Reading the mutations in an antibody against a Pseudohongiella helix-turn-helix protein

The target is an HTH cro/C1-type domain-containing protein from Pseudohongiella, possibly just one domain of it, and the binder is an antibody Fv. All structures and binding effects here come from computation, not from experiment.

Target sequence: MAIANMKRAALSATEREDFLRQQLLQTLTGRISEGELLRRLRKGILGLNQSEFAKIAGIARRSLSDLENDRGPATSATLNAAFGIFGIRLGLLPMNAELTKLLFSDFQAEEELPYQIRRFKEAKQGAVRAS

Starting design: VH: QVQLQQSGAELMKPGASVKISCKATGYNFTIFYMEWVKQRPGHGLEWIGEILPVTGNTHYNEKFKGKATFTADKSSNTAYMQLSSLTSEDSAVYYCARQGLFLSQKDGYWGQGTSVTVSS VL: DIKMTQSPSSMYASLGERVTITCKASQDISGYLNWFQQKPGKSPKTLIYRTTKLEDGVPSRFSGSGSGQDYSLTISSLEYEDMGIYYCLQLYKNPWTFGSGTKLEIK

The target's site includes helical residues A13, T14, R16, E17, L20, I45, L46, I56, I85 and F86, and loop residues such as A10 to S12, L48, E110 and E112. Binder residues are marked VH or VL, and unmarked residues are the target's. Numbering is sequential along each chain, and every step is made on the running best and compared with it.

Do L to R at VH position 52, L to Y at VH position 103 and S to R at VH position 104 weaken or strengthen the predicted grip? They weaken it, so the start remains the running best. Beforehand, VH L52 in CDR-H2 grazes R16, I45 and L46. In CDR-H3, VH L103 rests on A13 and T14, and both it and VH S104 hydrogen-bond to E17. The variant cannot be placed reliably, so crowding by larger side chains is only a guess.

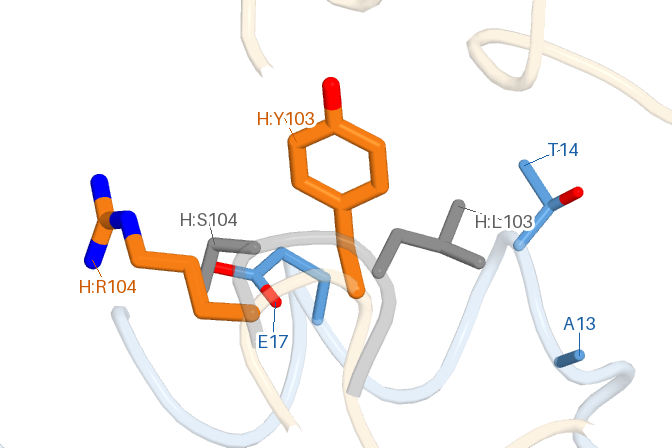
VH L103 to Y and S104 to R, overlaid on the earlier pose near A13, T14 and E17, with old side chains gray, new ones orange and target residues blue. In every panel, a dashed line is a polar contact in that particular model; the discussion ignores those that don't recur across predictions.

What is the verdict on E to L at VL position 55? Beneficial, by prediction, and it is carried forward. Neither residue at this CDR-L2 position makes steady contact with the target, but the pose shifts. VH Y33 and the VH L101 backbone gain hydrogen bonds to R16, while the VH I31 backbone loses its own. Any benefit appears indirect.

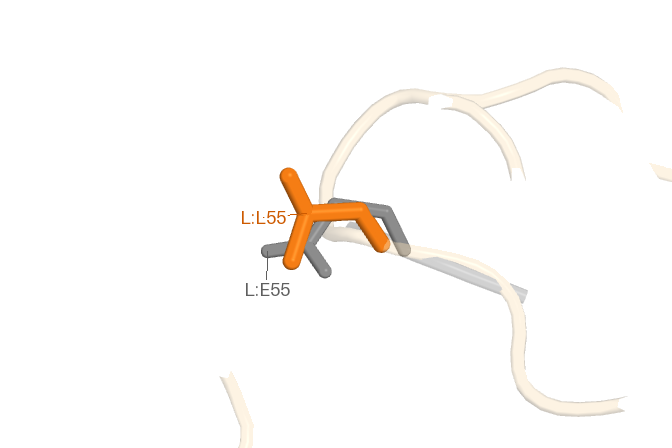
VL E55 to L, with the old binder overlaid on the new pose and no target residue near enough to draw.

Is modelled binding tighter, looser or the same with T to N at VH position 55? Tighter, and it joins the running best. The CDR-H2 threonine only brushes L46 and L48, whereas asparagine hydrogen-bonds to the L46 backbone, probably because its amide reaches farther. The pose shifts, and VL Y49 gains a hydrogen bond to E112.

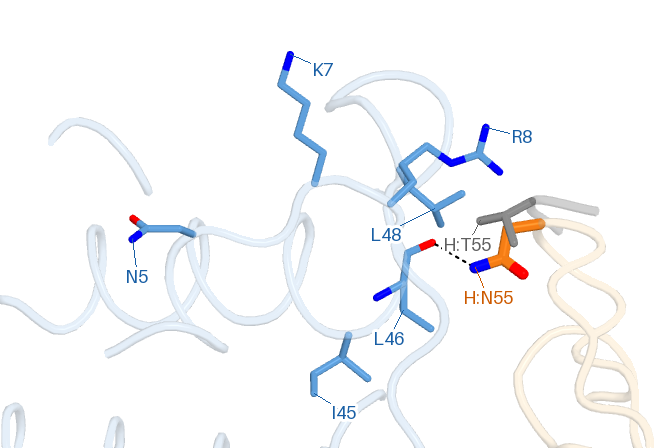
VH T55 to N, near target I45, L46 and L48.

Do G to S at VH position 26, N to S at VH position 55 and F to L at VH position 102 weaken or strengthen the predicted grip? They weaken it and are dropped. VH position 26, in CDR-H1, has no lasting contact either way. The short serine at VH position 55 loses the bond to L46. In CDR-H3, VH F102 lies against R16, E17, L20, I45 and F86, while leucine keeps only E17 and L20. Either loss could be responsible.

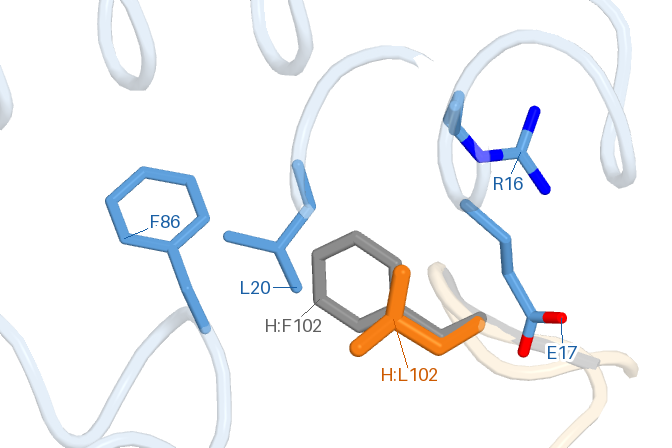
VH F102 to L near R16, E17, L20 and F86, with the old binder overlaid on the new pose.

What is the verdict on L to W at VH position 101? Detrimental in the model, so leucine stays. This CDR-H3 leucine sits against I45 and L46 and bonds to R16 through its backbone. Tryptophan keeps all that, extends to I85 and F86, and hydrogen-bonds to the I85 backbone. However, the VH S104 backbone lets go of E17, and VL Y49 of E112. The big ring may gain its contacts at its neighbors' expense.

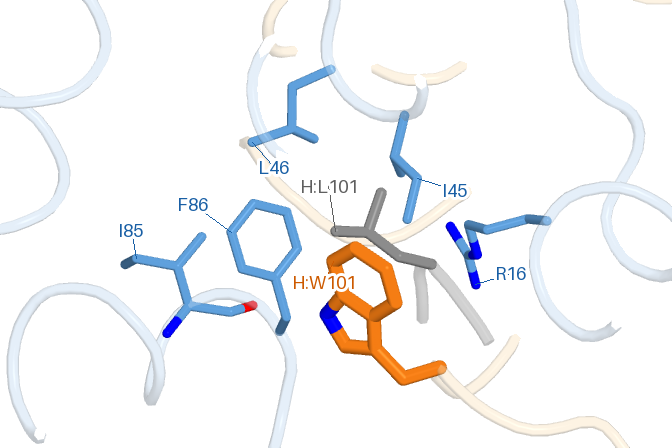
VH L101 to W, among R16, I45, L46, I85 and F86.

Is modelled binding tighter, looser or the same with N to L at VH position 55? Much looser, and asparagine is kept. Leucine lies against L46 but has no polar group to offer its backbone. The pose shifts, breaking the bonds from VL Y49 to E112 and from the VL Y92 backbone to T14. Hydrophobic contact seems a poor substitute for the hydrogen bond.

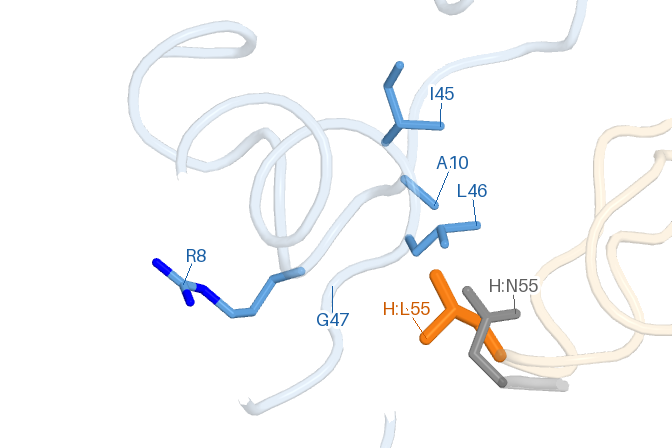
VH N55 to L, near I45, L46 and G47.

Do T to L at VH position 30, L to V at VH position 103 and K to R at VH position 106 weaken or strengthen the predicted grip? They strengthen it, and all are carried forward. VH position 30, in CDR-H1, only skims I56 before and after. Valine at VH position 103 keeps the backbone bond to E17 and nestles against A13, T14 and E17, where leucine packed only against A13. VH R106 in CDR-H3 grazes E110 as well as E112. Valine makes the clearest change, but this step cannot apportion credit.

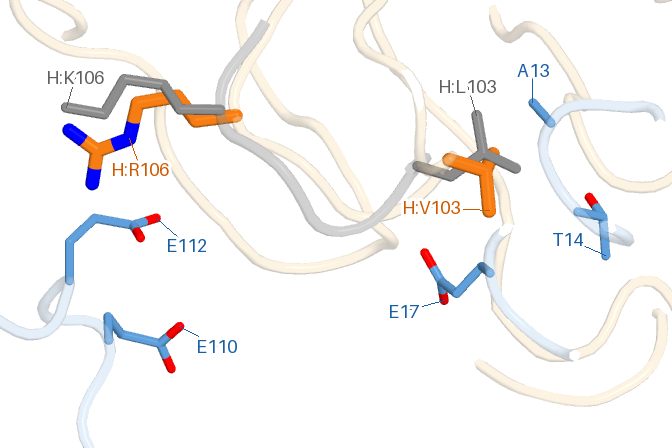
VH L103 to V and K106 to R, with A13, T14, E17, E110 and E112.

What is the verdict on V to L at VH position 103? Strongly detrimental by prediction, so valine stays. Leucine retains the backbone bond to E17 but leaves A13 and T14 for L20. The pose shifts, and VH Y33 and VH L101 lose their bonds to R16. This isolated reversal suggests that the compact valine matters in its own right, fitting closely against the helix.

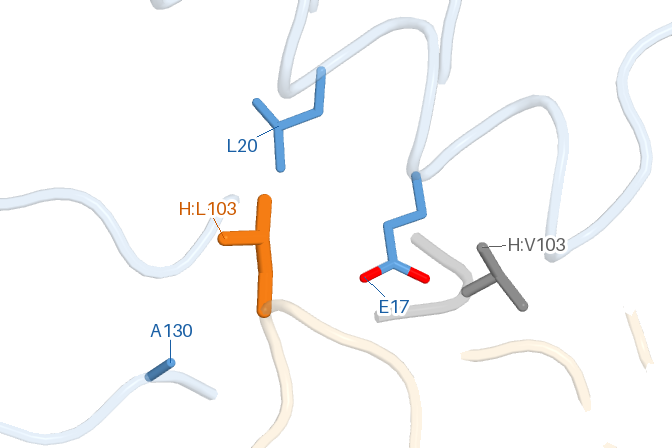
VH V103 to L near E17 and L20, with the old binder overlaid on the new pose.

Is modelled binding tighter, looser or the same with L to W at VH position 52, R to V at VH position 106 and Y to L at VL position 49? Much looser, and none is kept. Tryptophan turns a glancing touch on L46 into real packing. VH position 106 and VL position 49, a framework site, lose their faint contacts with the acidic E110 to E112 stretch, and VL Y32 loses a hydrogen bond to E17. These modest changes do not readily explain so large a drop.

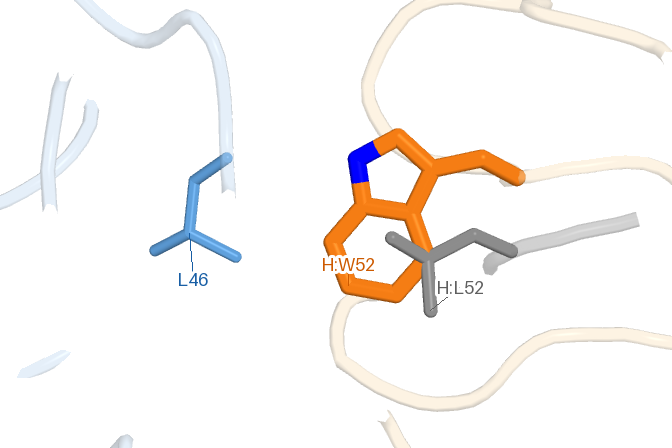
VH L52 to W, beside L46.

Do H to W at VH position 59, S to R at VH position 104 and Y to L at VL position 32 weaken or strengthen the predicted grip? Neither: it is essentially unchanged, and the running best stands. In CDR-H2, tryptophan trades histidine's bond to the A10 backbone for broader packing along A10 to S12. Arginine replaces serine's side-chain hydrogen bond to E17 with a salt bridge. In CDR-L1, leucine gives up tyrosine's bond to E17 and most of its contact with T14. Gains and losses may cancel.

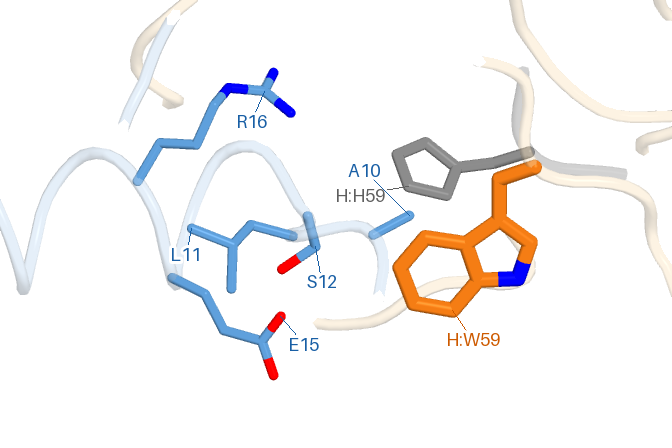
VH H59 to W, near A10, L11 and S12.

What is the verdict on Y to G at VL position 92? Neutral in the model, and it is not adopted. The CDR-L3 tyrosine's packing against T14 disappears, but the backbone hydrogen bond to T14 needs no side chain and survives. VH V103 also gains a backbone bond to A13. The ring appears dispensable.

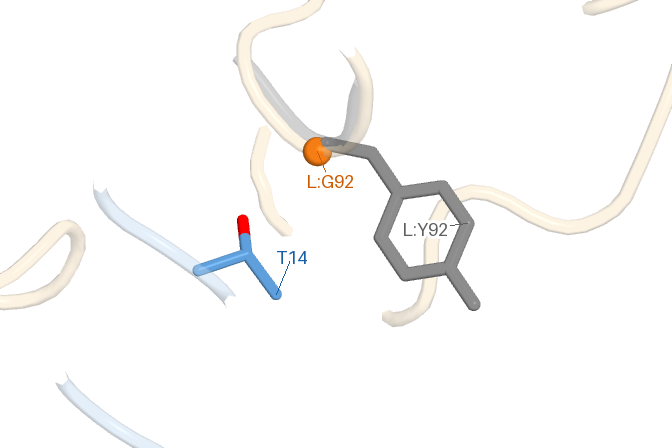
VL Y92 to G, beside T14.

Is modelled binding tighter, looser or the same with F to G at VH position 32, F to L at VH position 102 and N to A at VL position 94? Much looser, so all are discarded. VH position 32, in CDR-H1, has no steady target contact, though glycine could loosen that loop. Leucine at VH position 102 again misses I45. VL position 94, in CDR-L3, moves from brushing S12 to brushing A9 and A10. The pose shifts, costing hydrogen bonds to A10, R16 and E17, and no single mutation can be blamed.

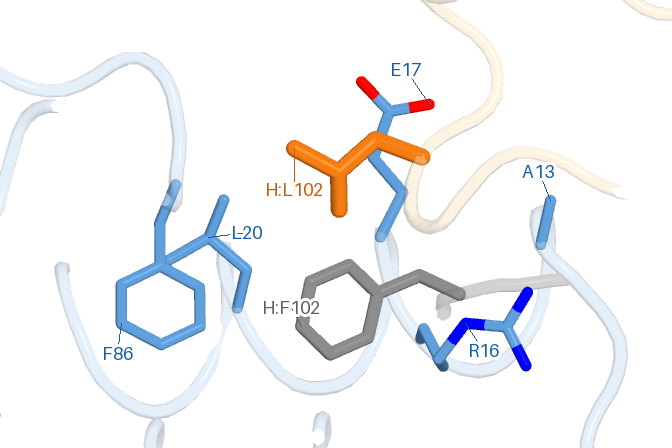
VH F102 to L near A13, R16, E17, L20 and F86, with the old binder overlaid on the new pose.

Does Y to E at VH position 33 weaken or strengthen the predicted grip? Neither to any real degree, and tyrosine stays. This CDR-H1 tyrosine lies against R16 and hydrogen-bonds to it, while glutamate keeps the packing and forms a salt bridge. The cost of stripping water from a charged group may offset the new attraction.

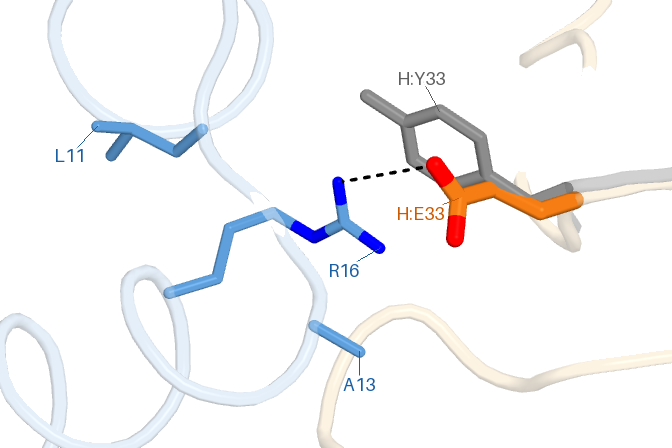
VH Y33 to E, near L11, A13 and R16.

What is the verdict on L to E at VH position 101? Predicted to be detrimental, and it is dropped. Glutamate forms a salt bridge with R16 and touches A13, but abandons I45, L46 and the backbone bond to R16. As the pose shifts, VH V103 comes away from A13 and T14. Charge pairing apparently cannot replace leucine's hydrophobic fit.

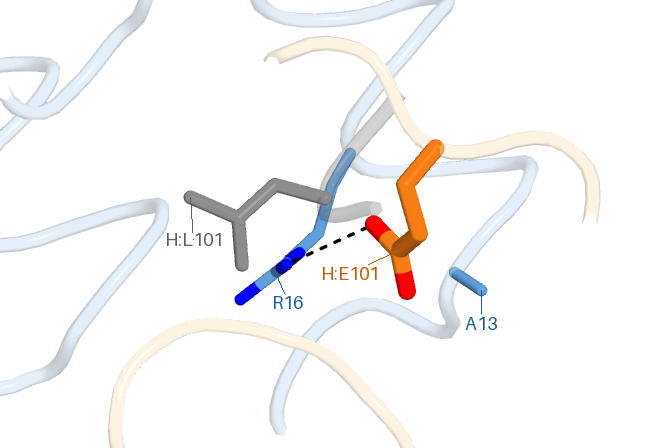
VH L101 to E near A13 and R16, with the old binder overlaid on the new pose.

Is modelled binding tighter, looser or the same with N to V at VH position 55? Looser, so asparagine remains. Valine rests on L48 and forfeits the bond to the L46 backbone, and new contacts with A9 elsewhere do not compensate. Threonine, serine, leucine and valine all miss that bond, which supports it as the source of asparagine's advantage.

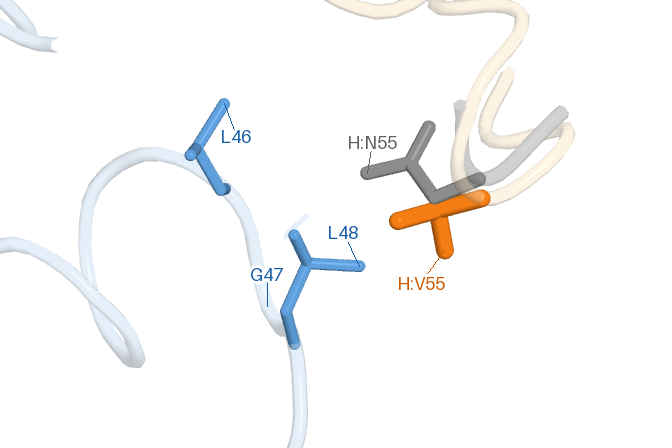
VH N55 to V, near L46, G47 and L48.

Does V to Y at VH position 54 weaken or strengthen the predicted grip? It weakens it greatly and is set aside. The CDR-H2 valine packs against L48, and tyrosine reaches E52 and I56 as well. The contacts alone do not explain the drop, though the ring may fit awkwardly.

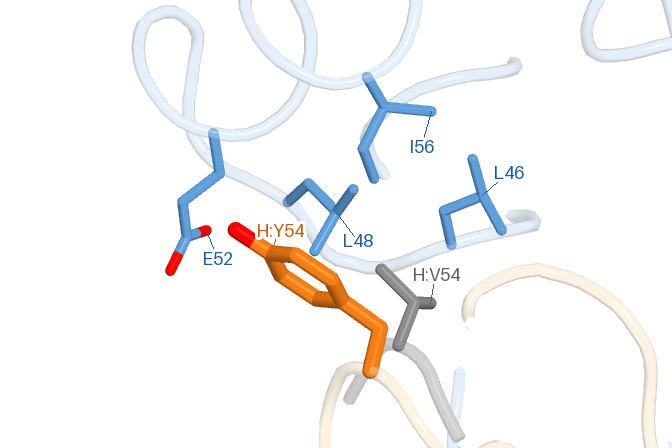
VH V54 to Y, near L46, L48, E52 and I56.

What is the verdict on L to F at VH position 101? Strongly detrimental in the model, so leucine is retained. Phenylalanine keeps I45 and the backbone bond to R16, and reaches F86, but leaves L46. The pose shifts, breaking the bonds from VH Y33 to R16 and from the VH V103 backbone to E17. Like tryptophan, it seems to unsettle the neighboring hold on E17.

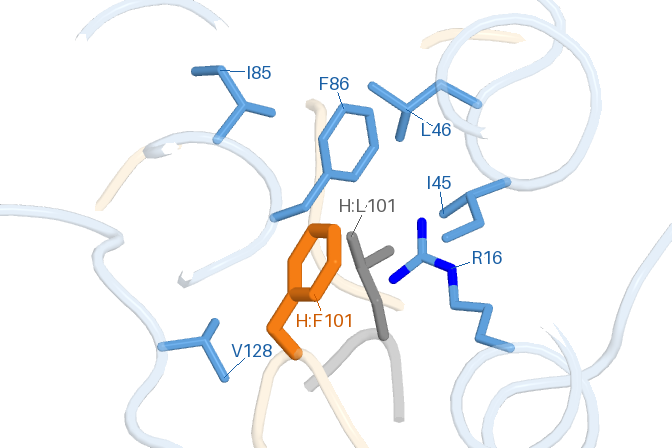
VH L101 to F near R16, I45, L46, I85 and F86, with the old binder overlaid on the new pose.

The best design overall is the one from step 7, predicted to bind far better than the start, with a confidently modelled interface. It carries T to L at VH position 30, T to N at VH position 55, L to V at VH position 103, K to R at VH position 106 and E to L at VL position 55.

Final design: VH: QVQLQQSGAELMKPGASVKISCKATGYNFLIFYMEWVKQRPGHGLEWIGEILPVNGNTHYNEKFKGKATFTADKSSNTAYMQLSSLTSEDSAVYYCARQGLFVSQRDGYWGQGTSVTVSS VL: DIKMTQSPSSMYASLGERVTITCKASQDISGYLNWFQQKPGKSPKTLIYRTTKLLDGVPSRFSGSGSGQDYSLTISSLEYEDMGIYYCLQLYKNPWTFGSGTKLEIK

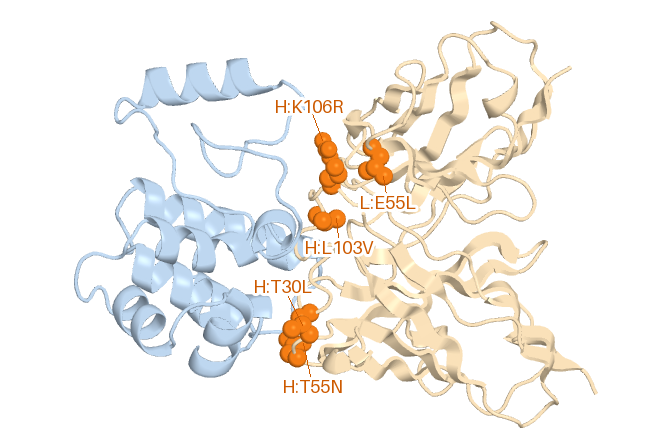
The final complex, with the target pale blue, the binder pale orange and side chains that differ from the start shown as orange spheres.

Against this target, the predictions favor a closely fitted CDR-H3: leucine at VH position 101 for I45 and L46, compact valine at VH position 103 for A13 and T14, and probably phenylalanine at VH position 102 for L20, I45 and F86, although that position is never changed alone. In CDR-H2 they favor valine at VH position 54 against L48 and asparagine at VH position 55 for the L46 backbone. Away from the contacts, leucine is preferred to glutamate at VL position 55.

Polar partners complete the modelled interface. R16 accepts tyrosine or glutamate at VH position 33, E17 is held by VH S104 and VL Y32, and T14 bonds to the backbone of VL positions 91 and 92. The predictions discourage aromatic or acidic residues at VH position 101, tyrosine at VH position 54, leucine at VH position 103 and hydrophobic replacements for VH N55. Extra contacts or a new salt bridge do not by themselves improve predicted binding.